# Minibinder edits against a Haliea acetyltransferase

The target was the [ribosomal protein bS18]-alanine N-acetyltransferase from Haliea.

Target sequence, possibly a single domain: MSPVIRPALPEDIPSMASLDAQASAWPWRESQYVRCCAVAEDASERALLLEVNGALQGFVVYAREFDDGSIYNIVVASSARRQGFGESLLQSAVDAMLATGARRCVLEVRKSNLPARRLYEQMGFHVDGLRRNYYPLPPGREDAVLMSLDL

Starting binder, 63 residues: SFEELYRRLEERGYLDDAIERRNGRKRSLTFVADNRRFRIVYDADSDEIELFADLEDFLELLR

The two are predicted to dock like this:
């Protein structure tokens, strides 16, 4: 088992969308991956993929937003959980943002997404607050937990 | 203008639960509509607005 992390490319979009749909309760639409998979040197939004033997096992979407970095999405295949892939992806994104001079990394996460919140806490993110009714959760909405990591 | 854009989003209810932050001379609005994240950053020094989302999706919110 030798995981490889690499930048996403436009041809990866269908695989990313498929994995997201299988692994997430609230998957992004395929079109939402276009920006993070664009090949542009000045792109603010980027994605990293984790592959094992050429098979996509997870990915992270992140961005530079002026002085901050932000994690937009992190997905790990259900069959690949509890192998440290989420930590590896997140660390790689944080390292990339730090290398560009970001001073902190911010994110929003569903209050009920305990695995992701636990991952972020393990990586040193702290809770900044709560935003009520931020996420859709039909027939209503769900709160977001706001978190940040000083870099 | 950012003030006009803010008012239009507010009138449509998109800012009711939005995250509003100020970081130095920048002001940001982040919200989720139709399971899509939208982030707008206004830079008071340059008087520029930057959209961190798909533009066509954003324009549909304003129709």
């Amino acid at each position: 088992m030798s995981p490889v992390i690499r930048p996403a490319l436009p041809e990866d979009i269908p695989s990313m969308a498929s994995l997201d749909a299988q692994a997430s309760a609230w998957p992004w639409r395929e079109s939402q991956y276009v920006r993070c998979c664009a090949v542009a040197e000045d792109a603010s939004e980027r994605a990293l993929l984790l592959e094992v033997n050429g098979a996509l096992q997870g990915f992270v979407v992140y961005a530079r937003e002026f002085d901050d970095g932000s994690i937009y999405n992190i997905v790990v295949a259900s069959s690949a959980r509890r192998q440290g892939f989420g930590e590896s992806l997140l660390q790689s994104a944080v390292d990339a943002m730090l290398a560009t001079g970001a001073r902190r990394c911010v994110l929003e996460v569903r209050k009920s997404n305990l695995p992701a919140r636990r991952l972020y806490e393990q990586m040193g993110f702290h809770v900044d607050g709560l935003r009520r009714n931020y996420y859709p959760l039909p027939p209503g909405r769900e709160d977001a937990v706001l978190m940040s990591l000083d870099l | 203008s950012f003030e006009e854009l803010y008012r239009r989003l507010e009138e449509r209810g998109y800012l009711d639960d939005a995250i509003e932050r100020r970081n130095g001379r920048k002001r940001s609005l982040t919200f989720v509509a139709d399971n899509r994240r939208f982030r707008i950053v206004y830079d008071a020094d340059s008087d520029e607005i930057e959209l961190f989302a798909d533009l066509e999706d954003f324009l549909e919110l304003l129709r």

The target site combined strand residues, including Glu65, Tyr72, Glu108 and Arg131, with loops bearing Arg29, Phe66 and Tyr134 to Pro136. All structures and outcomes here were computed, not measured. Each mutant was compared with the parent, meaning the best design up to that point.

## F52K and D57L

Computed binding went down with F52K and D57L. The binder traded an aromatic ring for a charge in strand 4 and an acid for a hydrophobe in helix 2. Neither parent nor mutant docked reliably, so contacts offered no explanation.

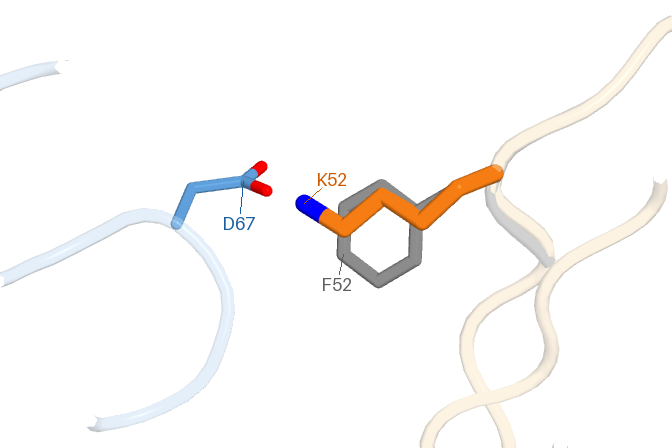
F52K near target Asp67, with the old binder overlaid on the new pose (old side chain gray, new orange, target residues blue). These views use one predicted model apiece and draw its polar contacts as dashes; the text follows the consensus of the predictions, so the two can differ.

## N35D and R39M

N35D with R39M ranked lower. These edits, in a loop and strand 3, made the binder more negative, and its placement remained uncertain.

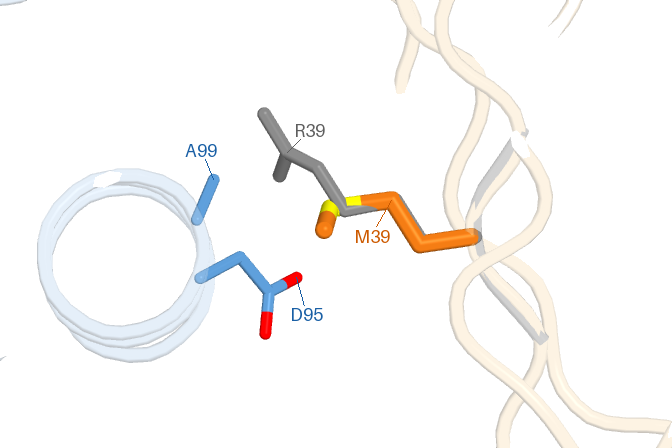
R39M near target Asp95 and Ala99, with the old binder overlaid on the new pose.

## R37M and R39Y

R37M and R39Y gave a predicted loss. Strand 3 gave up two positive charges, again without a dependable pose to interpret.

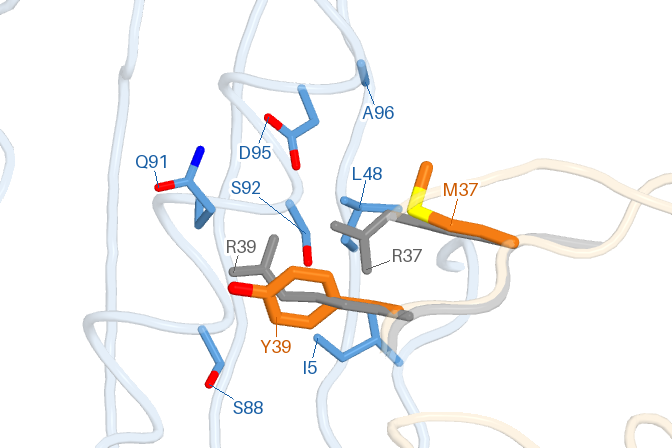
R37M and R39Y near target Gln91, Ser92 and Asp95, with the old binder overlaid on the new pose.

## V32M and A53G

V32M with A53G was predicted to be neutral. A longer hydrophobe in strand 2 and a more flexible loop left the docking unresolved, and the starting design remained the parent.

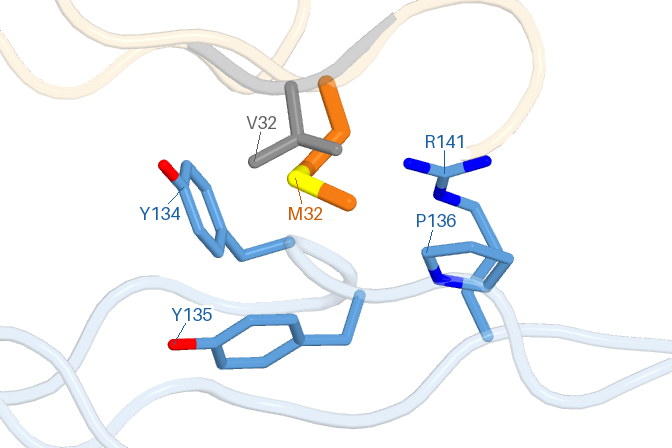
V32M beside target Tyr134, Tyr135 and Pro136.

## D16Q and D17H

D16Q and D17H brought a large predicted gain and were carried forward. The binder now had a well-defined pose, with both loop residues making backbone hydrogen bonds to target Arg131, and His17 resting against target Asn133 and Arg141. Removing adjacent negative charges may have helped the loop settle, though neither edit was tested alone.

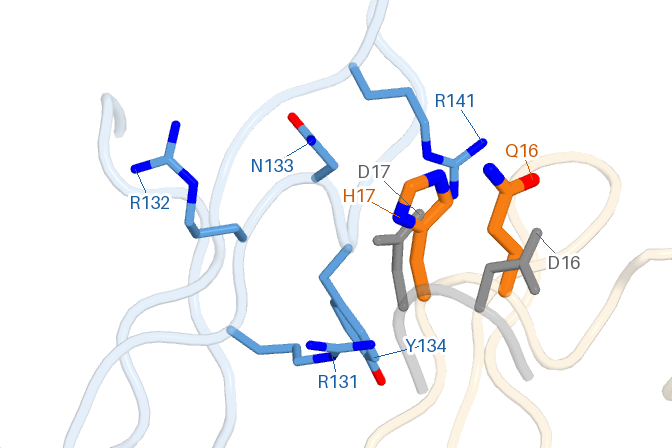
D16Q and D17H beside target Arg131, Asn133 and Arg141.

## I19W and A53I

The I19W and A53I mutant ranked lower. In strand 1, binder Ile19 had nestled against target Arg131, Tyr134 and Leu146. Tryptophan lost the tyrosine contact, and binder His17 lost its backbone hydrogen bond, suggesting that the bulky ring fitted poorly. Binder position 53 kept its backbone bond to target Arg35.

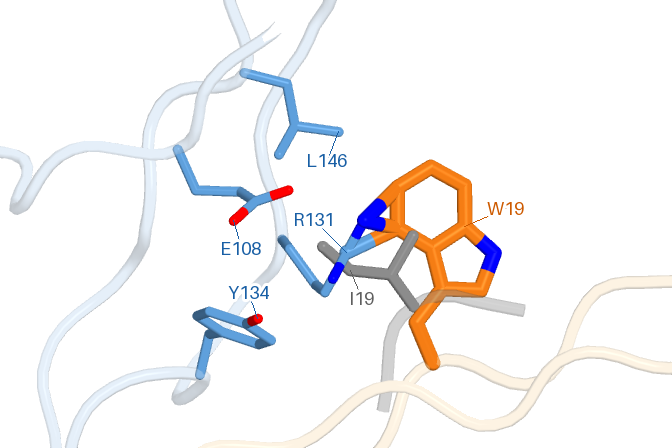
I19W among target Arg131, Tyr134 and Leu146.

## V32S and R36I

Computed binding went down sharply with V32S and R36I. Binder Val32 had sat against target Tyr134, Tyr135 and Pro136, whereas the small, polar serine only grazed Tyr134. Binder Ile36 touched target Arg29 and Gln32 without arginine's charge repulsion, so lost hydrophobic contact at position 32 seemed the likelier cause.

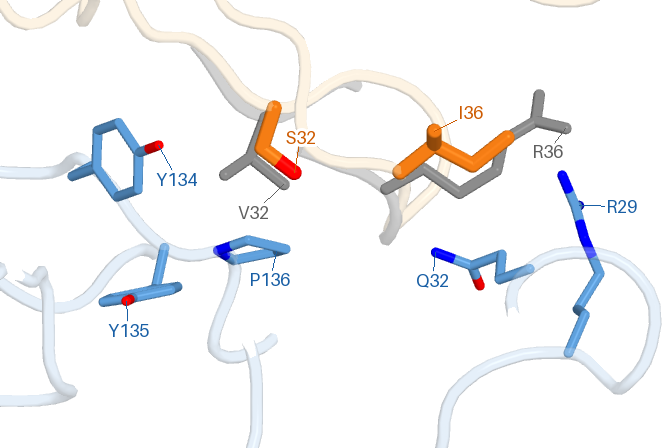
V32S and R36I with target Arg29, Gln32 and Tyr134 to Pro136.

## V32W and F52Y

V32W with F52Y was predicted to be deleterious. Tryptophan kept valine's partners, but binder residue 52 moved from target Glu65 and Phe66 to Ser44 and Tyr72, hydrogen bonding with the serine. The salt bridge from binder Arg37 to target Glu65 also disappeared. Either edit could have driven the rearrangement.

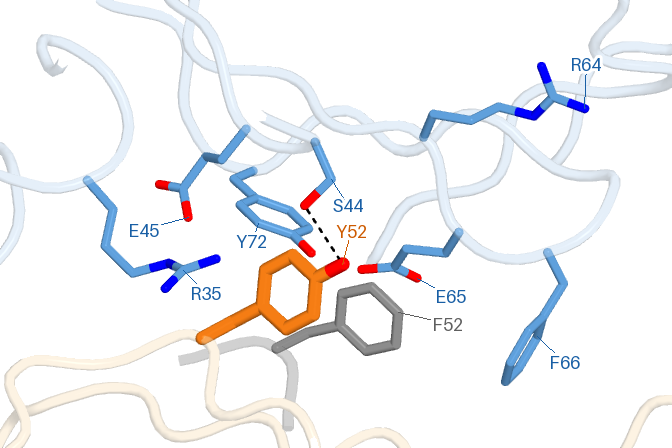
F52Y among target Ser44, Glu65, Phe66 and Tyr72.

## H17A and R37F

A predicted loss followed H17A and R37F. Binder Ala17 kept the backbone bond but no longer reached target Asn133 or Arg141. Binder Phe37 still met target Tyr72 but could not replace arginine's salt bridges to target Glu65 and Glu108. Both losses plausibly contributed.

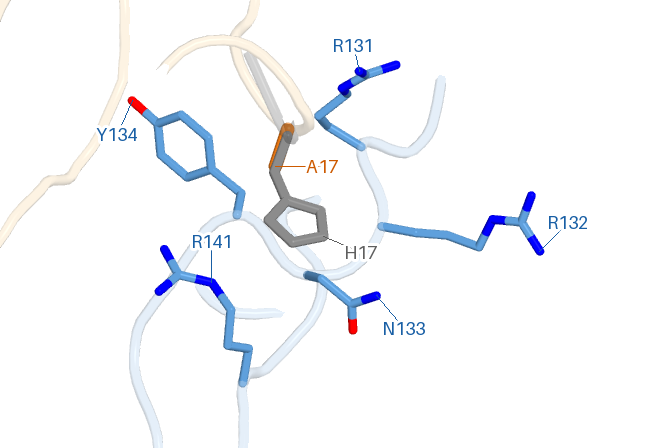
H17A beside target Arg131, Asn133 and Arg141.

## K26A and A53S

K26A with A53S ranked lower. Binder residue 26, in strand 2, still touched target Phe66, while binder Ser53 lost the backbone bond to target Arg35. Binder Arg37 also lost its bridge to target Glu65, so the cost may have been spread across the interface.

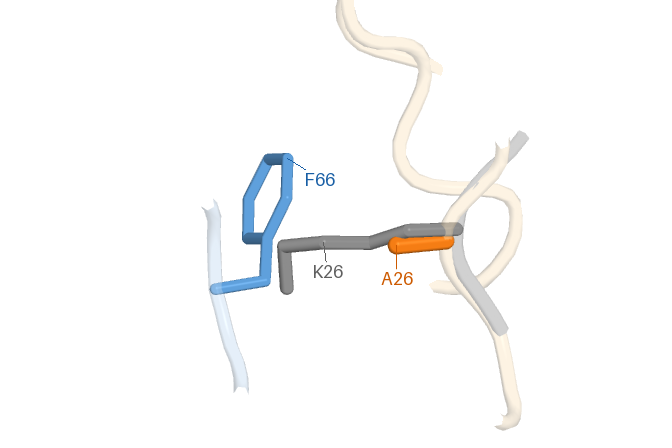
K26A near target Phe66, with the old binder overlaid on the new pose.

## R37E and R39E

R37E and R39E produced a large predicted loss. Both binder arginines had formed salt bridges with target Glu65, and Arg37 also with target Glu108. With the charges reversed, the binder could no longer be placed reliably, probably because acids would now face acids.

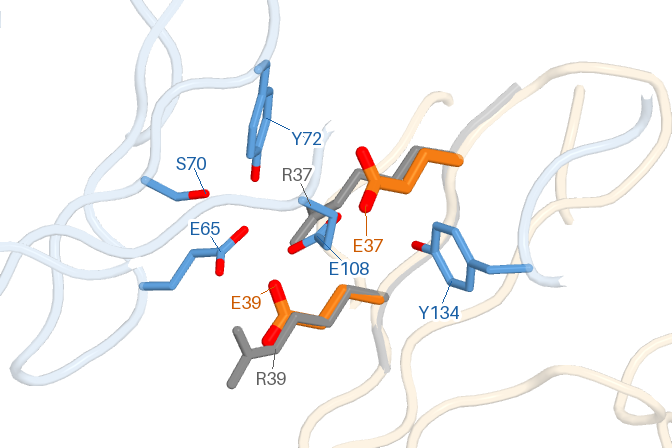
R37E and R39E near target Glu65 and Glu108, with the mutant overlaid on the parent's pose.

## R36E and F52Y

Computed binding went up with R36E and F52Y, making this mutant the parent. In strand 3, binder Arg36 had sat near the similarly charged target Arg29. Glutamate formed a salt bridge there instead and kept contact with target Gln32. Binder Tyr52 this time stayed against target Glu65 and hydrogen bonded to the backbone of target Phe66. Turning repulsion into attraction was the simplest explanation, although the tyrosine may have helped.

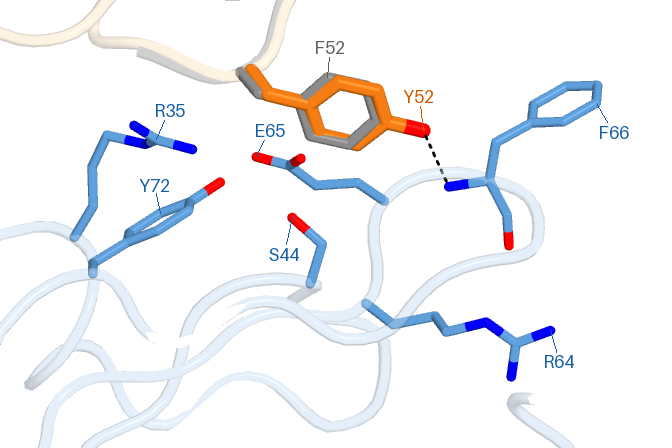
F52Y beside target Glu65 and Phe66.

## Q16F and K26L

Q16F with K26L ranked far lower. In the parent, binder Gln16 had made a backbone bond to target Arg131, and binder Lys26 had lain against target Phe66. With both made hydrophobic, the pose became uncertain, leaving the cause unclear.

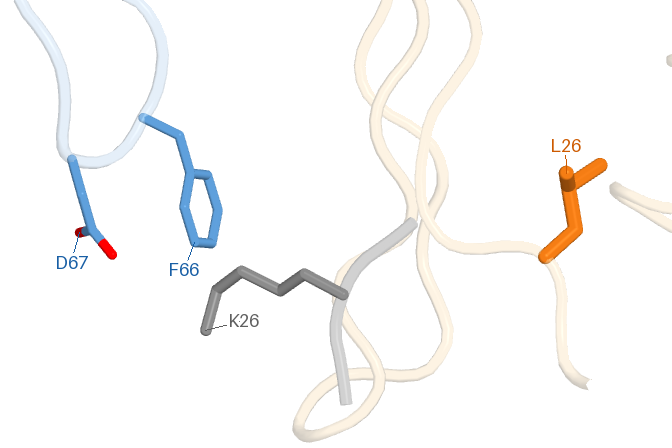
K26L near target Phe66 and Asp67, with the mutant overlaid on the parent's pose.

## I19R and N23K

I19R and N23K left computed binding about unchanged and were not kept. Binder Arg19 formed a salt bridge with target Glu108, and binder position 23, previously without a stable partner, formed one with target Asp67. Binder Tyr52 lost its contacts, however, perhaps offsetting these new strand 1 interactions.

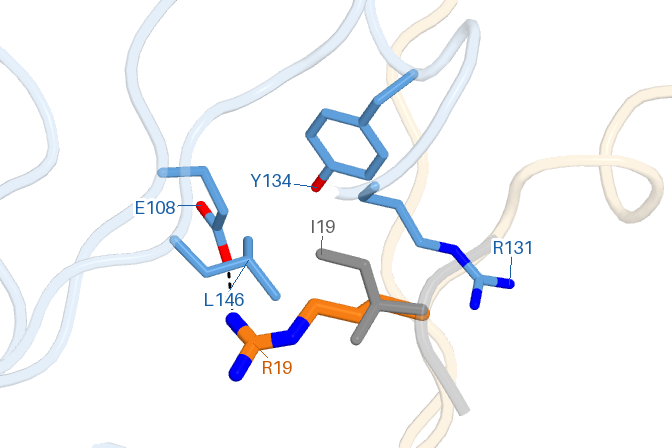
I19R among target Glu108, Arg131, Tyr134 and Leu146.

## E50K and Y52F

E50K and Y52F were predicted to be beneficial, and both were retained. In strand 4, binder Lys50 touched target Phe66 as glutamate had, while binder Phe52 traded tyrosine's hydrogen bond for packing against that same residue. Binder Arg37 gained a hydrogen bond to target Tyr72. Lysine may have better suited the acids flanking target Phe66, but the contacts did not separate the two edits' effects.

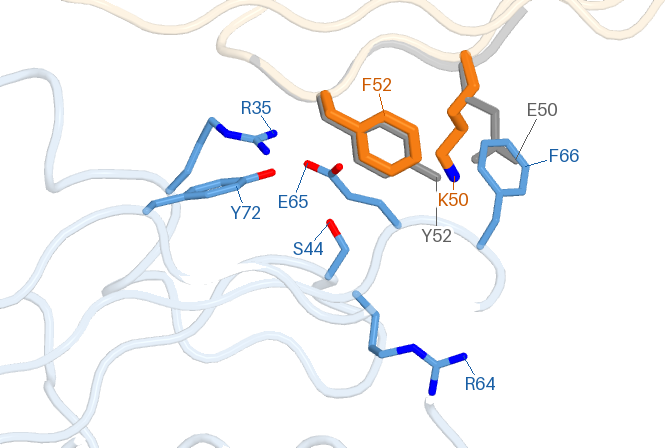
E50K and Y52F beside target Glu65 and Phe66.

## I19R and E36R

I19R with E36R ranked lower. Binder Arg19 again paired with target Glu108 but sat close to the positive target Arg131, which lost its backbone bonds with binder residues 16 to 18. Binder Arg36 gave up the salt bridge to target Arg29 and faced a like charge. Repulsion at either position could have been responsible.

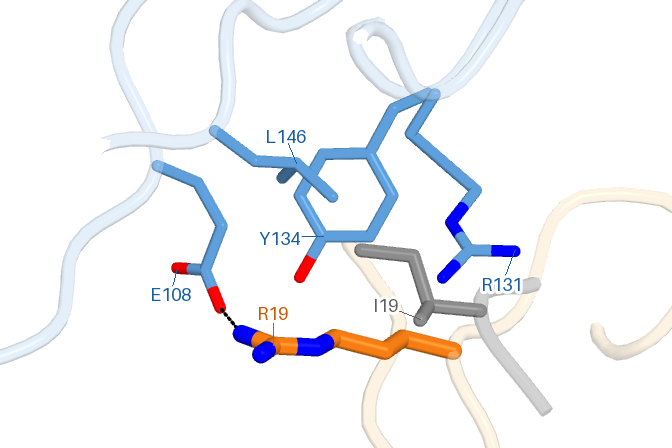
I19R near target Glu108 and Arg131.

## What the predictions favored

The best design carried D16Q, D17H, R36E and E50K. It ranked far higher than the start and had a confidently predicted interface.

Final sequence: SFEELYRRLEERGYLQHAIERRNGRKRSLTFVADNERFRIVYDADSDEIKLFADLEDFLELLR

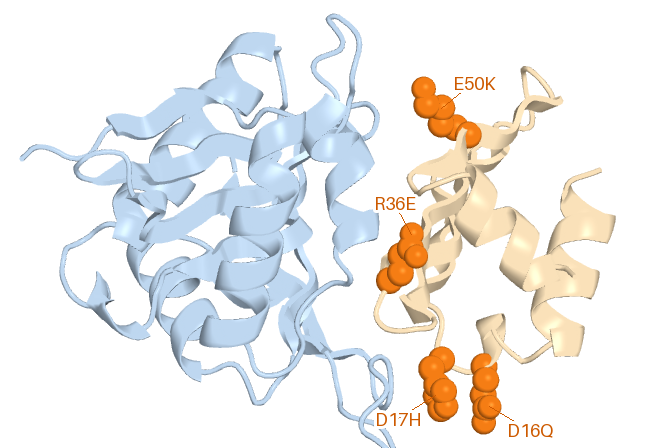
The final complex, with the target pale blue, the binder pale orange and side chains differing from the start as orange spheres.

Because edits came in pairs, preferences at single positions remained inferences. The predictions favored matched charges along binder strand 3: arginines at 37 and 39 for the target's Glu65 and Glu108 patch, and glutamate at 36 for target Arg29. They also favored binder Gln16 and His17 in a loop making backbone bonds to target Arg131.

Around these polar anchors, modest hydrophobes suited the site, with binder Ile19 against target Tyr134 and Leu146, and binder Val32 against target Tyr134 to Pro136. Binder Lys26, Lys50 and Phe52 covered target Phe66.

On the binder, the predictions argued against acids at 37 and 39, arginine at 36, the aspartate pair at 16 and 17, serine at 32, tryptophan at 19 or 32, and hydrophobes at 16 and 26 together.